# Fitting a nanobody to a Gordonia crocea membrane protein

The surface this nanobody covers is mostly a stretch of β-strands, where threonine, serine and glutamine mix with hydrophobic side chains, bordered by loops and a helical segment. It belongs to a Mycobacterium membrane protein from Gordonia crocea, and the sequence may represent just one domain.

Target sequence: MAVLGVAALSPSLLAVGPAHAFGETSVTYYAVSDMPHNGSWTWYDANSRPTTLKFATFFSQRADGKWFAQQTVLTRSTDPRIGMTFASRGQYAGCRVYLNGNRIRVNVARTKKKDATVTC

Starting nanobody: QVQLVESGGGLVQAEGSLRLSCLVSGDTSIFPLMGWYRQAPGKQREFVARIENNGGTEYADSVRGRFTISKDNSKKTLYLQMGSLQPEDTAVYYCRLISIFDYWGQGTQVTVSS

Structure prediction before any mutation:
């Protein structure tokens, strides 16, 4: 069978998520705020237990001026709990969740006051 | 883009020590999950050590107690301190950074002579 060239045609799409080749599941939580210093950010760790960062400080800024951060969890669980809650100190809170590199959730919360809070 | 460059490999006698370094360059908006993996001749690449952003570490059973993973965020550098090296530790060692995307360095050869 001369399928060597065919298998090589898809190497750029192999392991869409970073952990697939090692029996791992990768979950990446992405949070966005209009402020660099924020409130609590909770997500599920590798053992499906909630982990909280009480005063999330973001060090990276997008071209649109919003601040962001990521948390990546590697797990060997076959049914991991997946979710996050993030409280901005400002008027804008965004979240995204990536499972093995694929974005599976997106949400945005806005408020005219402070402490916009979003759940993915 | 993110780039990872390993260094510090070489030839060392059994029971010796080496420290591997992995310099992270490019647009690293965060310092997420990082680790070391290795691939011995004729074998599949295997996990060695991992460090989380909060400082938590995990080690393969074969290296626990002998190897120490650490990082210096100000220098954007991941380290692997390898002690009590044995011939079975001979491999190409790879730095890995895991975020939305999966980044690997080109590897550094470690050879432990008996």
């Amino acid at each position: 069978m001369a399928v060597l060239g065919v298998a090589a045609l898809s190497p750029s799409l192999l392991a869409v998520g970073p952990a697939h080749a090692f029996g791992e599941t990768s979950v990446t939580y992405y949070a966005v705020s209009d402020m660099p210093h924020n409130g609590s950010w909770t997500w599920y760790d590798a053992n499906s237990r909630p982990t909280t960062l009480k005063f999330a400080t973001f060090f990276s800024q997008r071209a649109d001026g919003k601040w962001f951060a990521q948390q990546t969890v590697l797990t060997r669980s076959t049914d991991p709990r997946i979710g996050m809650t993030f409280a901005s100190r400002g008027q804008y809170a965004g979240c995204r969740v990536y499972l093995n590199g694929n974005r599976i959730r997106v949400n945005v919360a806005r408020t005219k006051k402070k402490d916009a809070t979003v759940t993915c | 883009q993110v780039q990872l460059v390993e260094s510090g490999g070489g030839l060392v006698q059994a029971e010796g020590s080496l420290r591997l370094s992995c310099l992270v360059s490019g647009d690293t908006s965060i310092f997420p999950l990082m680790g070391w993996y290795r691939q011995a001749p004729g074998k599949q690449r295997e996990f060695v050590a991992r460090i989380e952003n909060n400082g938590g570490t995990e080690y393969a059973d074969s290296v626990r107690g002998r190897f120490t993973i650490s990082k210096d965020n100000s220098k954007k550098t991941l380290y692997l301190q390898m002690g009590s090296l044995q011939p079975e530790d001979t491999a190409v060692y790879y730095c890995r950074l895991i975020s939305i995307f999966d980044y690997w360095g080109q590897g550094t050869q470690v050879t432990v002579s008996s």

All structures here are computed rather than measured, so every effect on binding is a prediction. Residues are numbered sequentially along each chain, without an antibody numbering scheme. Each round alters the best design so far, either in its framework or in its binding loops, the CDRs. Residues belong to the nanobody unless marked as the target's.

## Round 1

Problem: How do Ile98→Thr and Ser99→Thr, neighbours in CDR3, affect the starting design?

Solution: Predicted binding is weaker. Originally, Ile98 rests against target Leu74 and Ser99 makes a backbone hydrogen bond to target Thr28. The variant cannot be placed reliably on the target, so its contacts offer no explanation. The starting design stays.

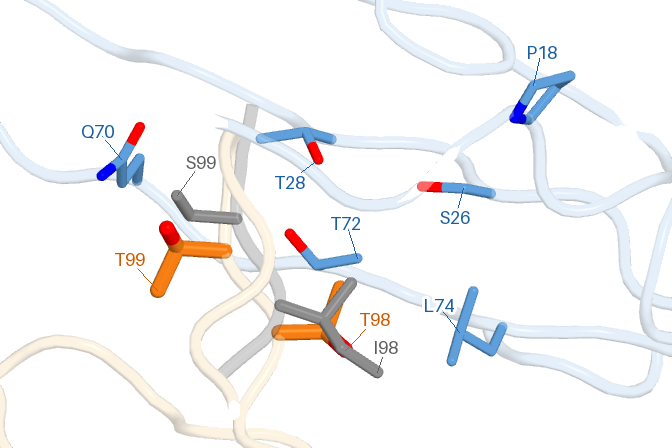
Ile98→Thr and Ser99→Thr near target Thr28 and Leu74, with old side chains gray, new ones orange and target residues blue. Only one of the repeated predictions is pictured each time, with dashes for its possible hydrogen bonds; only those that persist from model to model count as bonds in the text.

## Round 2

Problem: What happens when the same positions take Ile98→Leu and Ser99→Lys?

Solution: The design ranks worse and is dropped. The contacts with target Leu74 and Thr28 give way to an uncertain binding arrangement. Leucine moves a branch point and lysine adds length and charge, and either could be responsible.

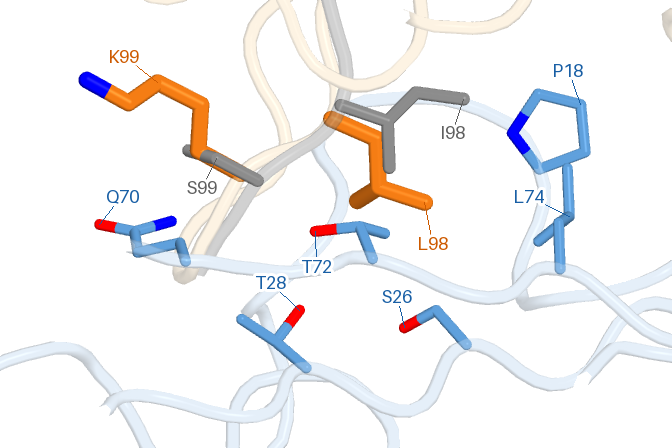
Ile98→Leu and Ser99→Lys beside target Thr28, Gln70 and Leu74.

## Round 3

Problem: What follows from Phe31→Asn in CDR1 together with Asp102→Thr in CDR3?

Solution: The modelled interface improves, and both changes are kept. Phe31 has no consistent partner, whereas Asn31 grazes target Gln70, Gln71 and Thr72, polar residues that may suit an amide. Asp102 packs against target Pro18, which Thr102 only brushes. A close approach between the positive charges of binder Arg50 and target Arg76 also disappears. Neither change can be credited alone.

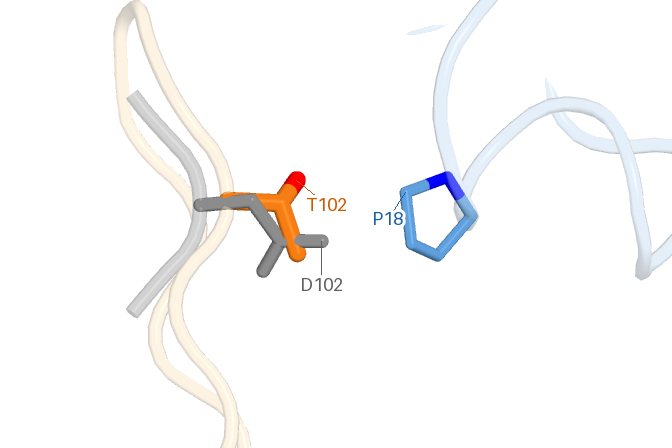
Asp102→Thr next to target Pro18.

## Round 4

Problem: How does the design respond to Arg96→Gln and Ile100→Met, both in CDR3?

Solution: Predicted binding is much weaker, and the pair is discarded. Arg96 lies against target Phe22 and forms a salt bridge with target Glu24, while Ile100 sits on target Thr28, Gln70 and Tyr98. No dependable placement emerges for the variant. Neutral glutamine cannot make a salt bridge, a plausible cost, though flexible methionine may contribute.

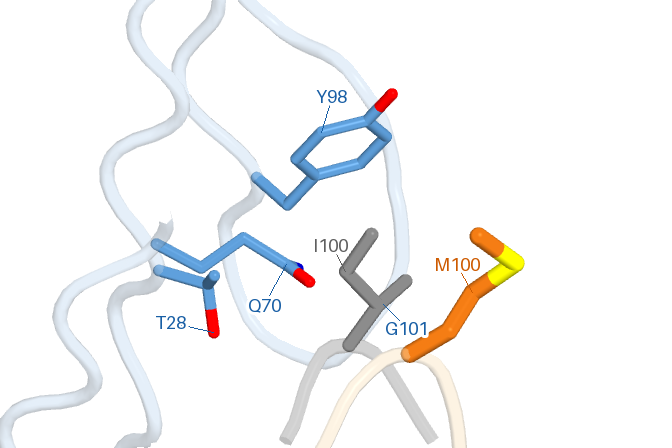
Ile100→Met among target Thr28, Gln70 and Tyr98, with the variant laid onto the earlier design's pose.

## Round 5

Problem: Where do Arg50→Met in CDR2 and Arg96→Tyr in CDR3 leave the design?

Solution: It ranks far worse, so neither change stays. Both arginines form salt bridges with target Glu24, and Arg50 also leans on target Leu74. The variant's position is unresolved. Its new side chains offer bulk without positive charge, which probably leaves the glutamate poorly matched.

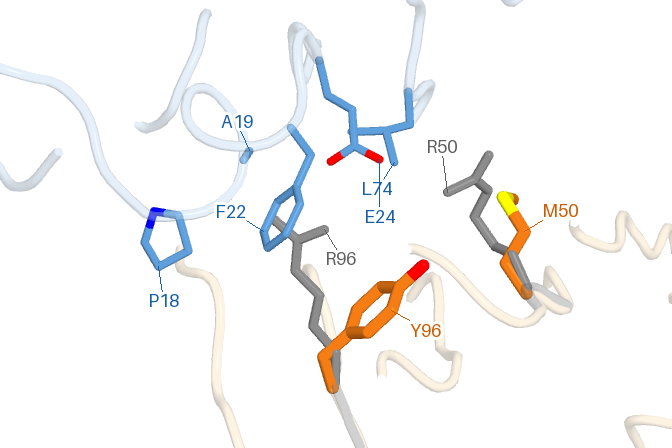
Arg50→Met and Arg96→Tyr near target Phe22, Glu24 and Leu74, overlaid on the earlier design's pose.

## Round 6

Problem: What does Ile98→Val, which shortens a CDR3 side chain by one carbon, do on its own?

Solution: It is predicted to stabilize the complex and is carried forward. Ile98 packs against target Leu74, while Val98 only skims target Ser26, Thr72 and Leu74. Binder Ile30 also loses its packing with target Ala69. Lighter contact does not explain the gain, although a smaller side chain might let the loop settle more easily.

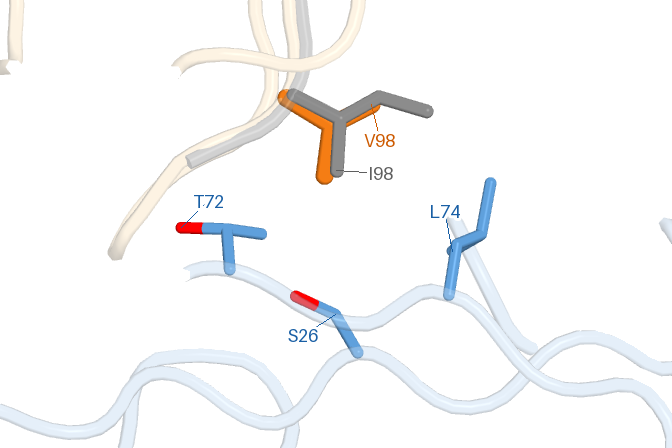
Ile98→Val by target Ser26, Thr72 and Leu74, with the old binder laid onto the new pose.

## Round 7

Problem: With valine in place, what is the effect of Arg96→Gln and Ser99→Thr?

Solution: The modelled interaction gets much weaker, and both are rejected. Beforehand, Arg96 pairs with target Glu24, and Ser99 makes backbone hydrogen bonds to target Ser26 and Thr28. Afterwards, the binding geometry is uncertain. Lost charge is again a likely cause, but threonine may share the blame.

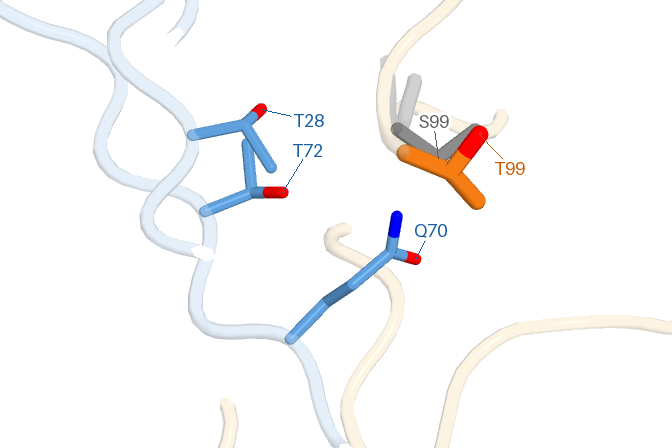
Ser99→Thr alongside target Thr28, Gln70 and Thr72.

## Round 8

Problem: How do the CDR1 changes Ile30→Ser and Leu33→Ile fare?

Solution: Predicted binding is stronger, making this the best design so far. Ile30 rests on target Phe68, whereas Ser30 lightly meets target Gln70. Ile33 retains leucine's packing against target Thr72 and Leu74. Elsewhere, Val98 gains packing with target Leu74, and Asn31 loses a hydrogen bond to the backbone of target Gln70. A snugger hydrophobic fit may outweigh the losses, but the two changes cannot be separated.

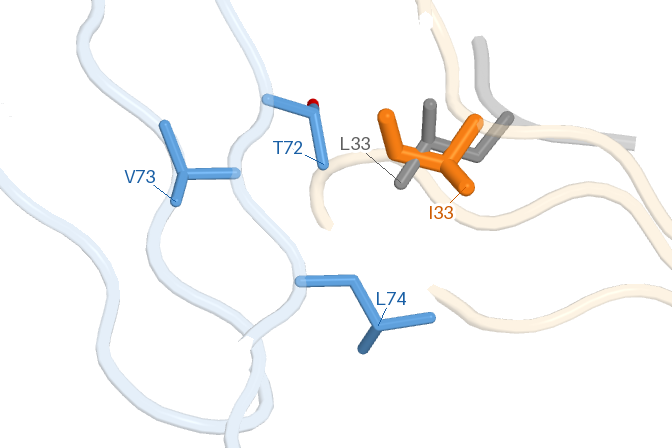
Leu33→Ile against target Thr72, Val73 and Leu74.

## Round 9

Problem: What happens when Ser99→Gly removes a CDR3 side chain altogether?

Solution: The design ranks about the same, so serine stays. Glycine preserves the backbone hydrogen bond to target Thr28. The nanobody shifts, adding a hydrogen bond from Ser29 to target Gln70 and another between the backbones of Ile100 and target Gly101. Either serine's side chain matters little here or the new bonds compensate.

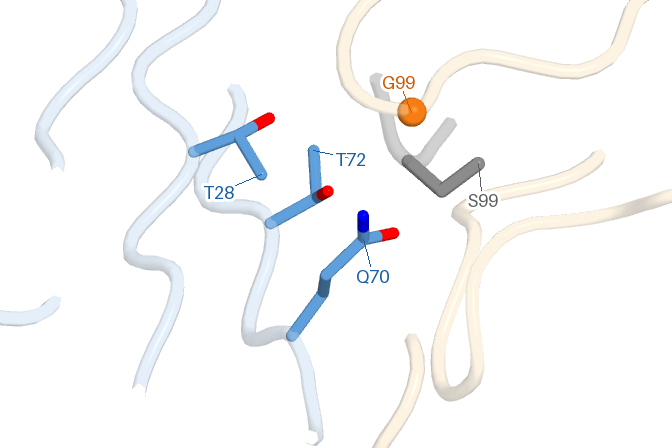
Ser99→Gly near target Thr28, Gln70 and Thr72.

## Round 10

Problem: How does Arg50→Ile alone, in CDR2, affect the interface?

Solution: The modelled interface deteriorates sharply, and arginine is retained. Arg50 pairs with target Glu24 and lies against target Leu74, although it is once more near the like charge of target Arg76. With isoleucine, no trustworthy arrangement is found. Arginine's charge and reach appear to be worth more than any repulsion costs.

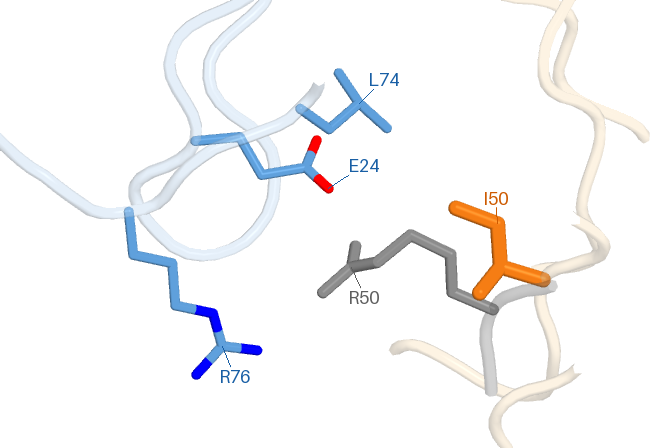
Arg50→Ile with target Glu24, Leu74 and Arg76.

## Round 11

Problem: Val98→Leu lengthens one CDR3 side chain and Ile100→Val shortens another. What results?

Solution: The variant ranks far worse and is set aside. Val98 packs against target Leu74, and Leu98 extends this to target Ser26 and Thr72. Val100 keeps target Thr28 and Tyr98 but gives up isoleucine's contact with target Gln70. Ile33 also loses its packing with target Leu74. Leucine may crowd out Ile33, or valine may underfill its site.

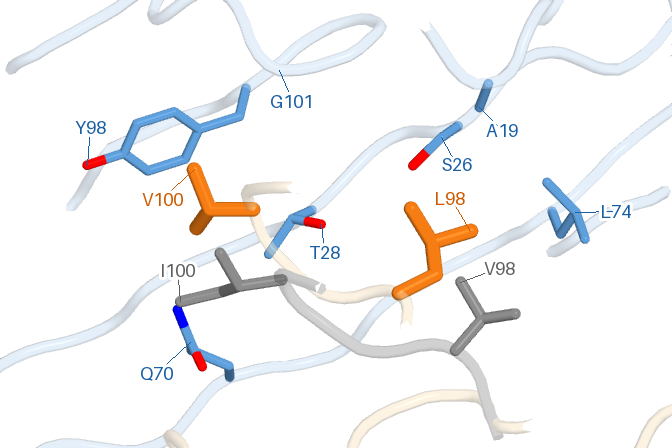
Val98→Leu and Ile100→Val among target Ser26, Thr28, Gln70, Leu74 and Tyr98.

## Round 12

Problem: What comes of combining Arg50→Ile in CDR2 with Ile100→Thr in CDR3?

Solution: The pair is predicted to destabilize the complex greatly and is not kept. Arg50's salt bridge to target Glu24 becomes impossible, and a smaller, polar residue replaces the isoleucine covering target Thr28, Gln70 and Tyr98. The new contacts cannot be established. Since Arg50→Ile is very costly alone, this says little about threonine.

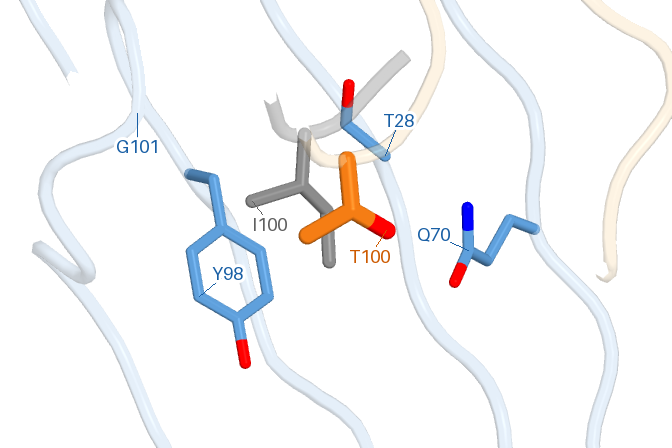
Ile100→Thr near target Thr28, Gln70 and Tyr98, superimposed on the earlier design's pose.

## Round 13

Problem: What does Ser99→Thr do without an accompanying change?

Solution: The modelled interaction gets weaker, so serine remains. The backbone hydrogen bond to target Thr28 survives, but neighbouring Val98 stops packing against target Leu74. Threonine branches close to the backbone, which may nudge this part of CDR3 out of position.

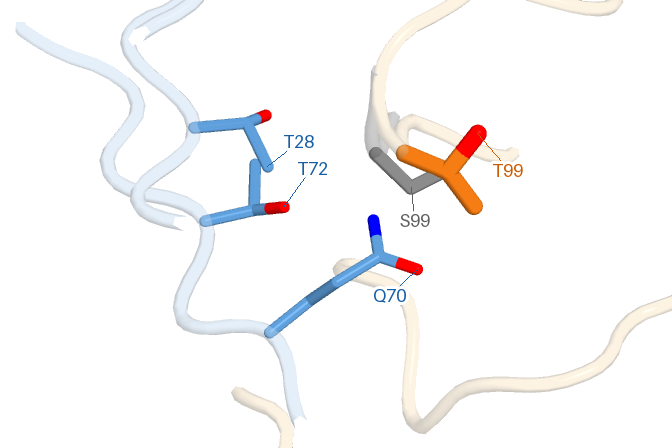
Ser99→Thr beside target Thr28, Gln70 and Thr72.

## Round 14

Problem: How does the nanobody fare with Ile33→Thr in CDR1 and Ser99→Tyr in CDR3?

Solution: Predicted binding is far weaker, and both are dropped. Ile33 covers target Thr72 and Leu74, and Ser99 bonds to target Thr28, but the variant has no well-defined placement. Threonine offers less hydrophobic surface, and tyrosine may be too bulky for position 99.

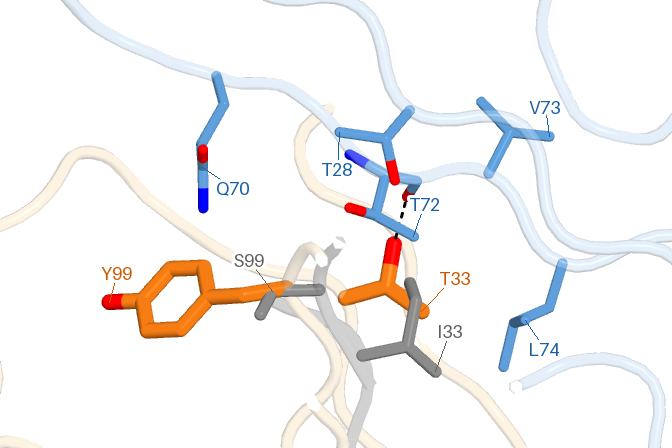
Ile33→Thr and Ser99→Tyr with target Thr28, Gln70, Thr72 and Leu74.

## Round 15

Problem: What is the effect of the single CDR3 change Arg96→His?

Solution: It ranks worse, leaving arginine in place. The salt bridge to target Glu24 is lost, the nanobody shifts, and His96 makes only glancing contact with target Glu24 and Leu74. Histidine is shorter and mostly uncharged at neutral pH, which probably makes it a poorer partner for glutamate.

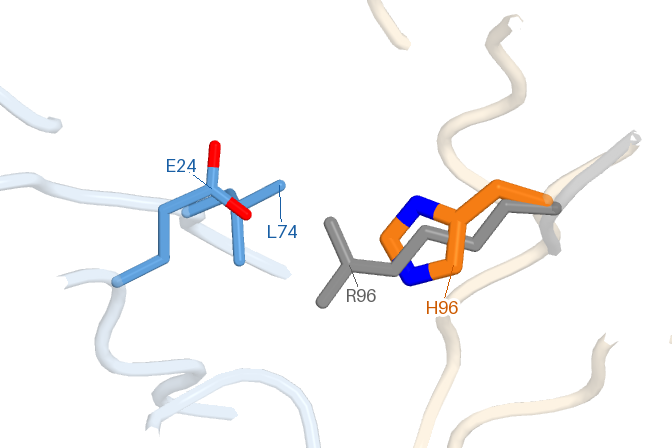
Arg96→His by target Glu24 and Leu74, with the old binder laid onto the new pose.

## Round 16

Problem: Where do Ser29→Gly in CDR1 and Thr102→Ser in CDR3 take the design?

Solution: The modelled interaction gets stronger, and both are adopted. Ser29 has no lasting contact, while Gly29 grazes target Gln70. Thr102 brushes target Ala19, while Ser102 has no regular partner. The benefit may be indirect, since Asn31 regains its hydrogen bond to the backbone of target Gln70 and Ser99 also bonds to that glutamine. Which change permits this is unresolved.

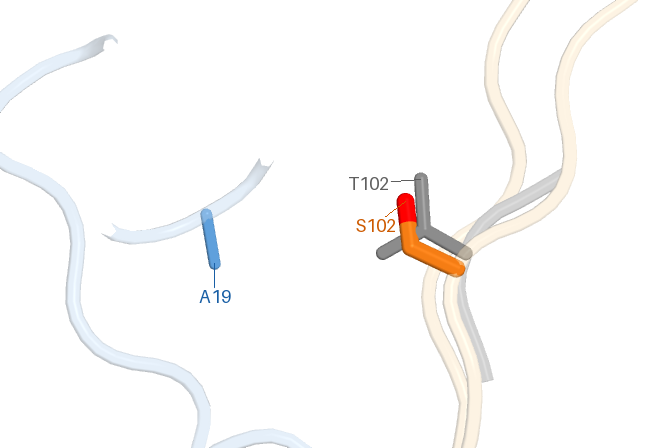
Thr102→Ser next to target Ala19.

## Round 17

Problem: What happens with Ser30→Tyr in CDR1 and Ser99→Ala in CDR3?

Solution: The modelled interface deteriorates, so both serines stay. Tyr30 trades serine's hydrogen bond to the backbone of target Gln70 for packing against target Phe59, Ala69 and Gln70. Ala99 keeps the backbone bond to target Thr28 but loses the bond to target Gln70. Asn31 loses both its bond to target Gln70 and its packing with target Gln71. The added aromatic contact apparently cannot make up for this polar network.

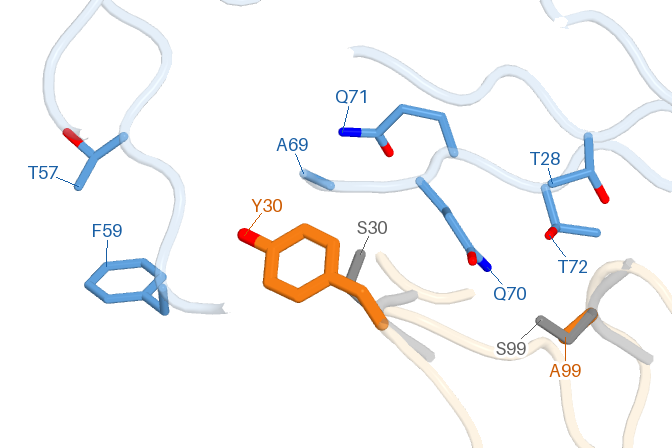
Ser30→Tyr and Ser99→Ala among target Thr28, Phe59, Ala69 and Gln70.

## Round 18

Problem: How do Arg96→Asn and Phe101→Lys, both in CDR3, affect the design?

Solution: It ranks far worse, and neither is kept. Arg96 pairs with target Glu24, while Phe101 only skims target Gly101. The variant cannot be positioned with confidence. Losing the salt bridge is a likely cause, though lysine's own effect is unknown.

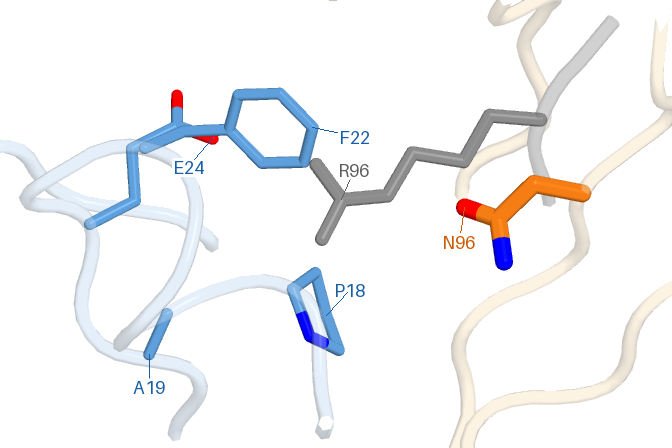
Arg96→Asn near target Phe22 and Glu24.

## The final design

The overall best is the design from round 16, which ranks far better than the start and has a confidently predicted interface. It carries Ser29→Gly, Ile30→Ser, Phe31→Asn, Leu33→Ile, Ile98→Val and, by way of threonine, Asp102→Ser.

Final sequence: QVQLVESGGGLVQAEGSLRLSCLVSGDTGSNPIMGWYRQAPGKQREFVARIENNGGTEYADSVRGRFTISKDNSKKTLYLQMGSLQPEDTAVYYCRLVSIFSYWGQGTQVTVSS

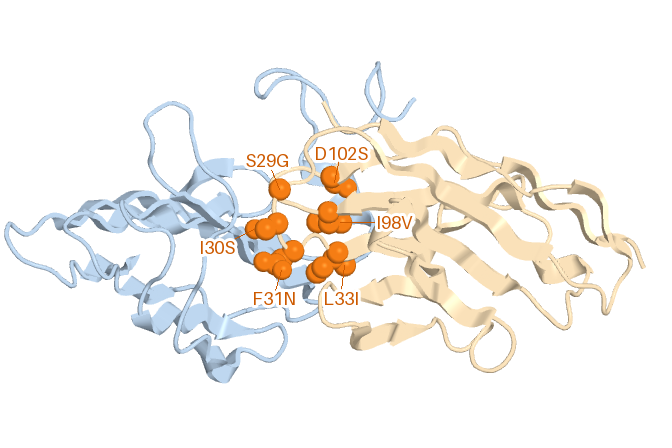
The whole final complex, with the target pale blue, the binder pale orange and side chains that differ from the start as orange spheres.

## What this target wants from a binder

The predictions favor arginine at binder positions 50 and 96, both paired with target Glu24. Every variant replacing either ranks worse. Nearby, framework residues Tyr37, Arg45 and Trp104 pack against target Phe22, and Tyr37 hydrogen-bonds to target Glu24, though these positions go untested.

Along the strands, the favored design uses branched hydrophobic side chains: Ile33 and Val98 on target Leu74, and Ile100 on target Thr28, Gln70 and Tyr98. Only valine's advantage is shown in isolation. Around target Gln70, the models favor compact hydrogen-bonding residues, namely Ser30, Asn31 and Ser99, accompanied by small residues at 29 and 102.

The predictions argue against removing either arginine's charge or putting threonine at 99. With less certainty, because the changes come in pairs, they also disfavor bulkier residues at 99, leucine at 98, threonine at the hydrophobic positions, and trading the hydrogen bonds around target Gln70 for aromatic packing.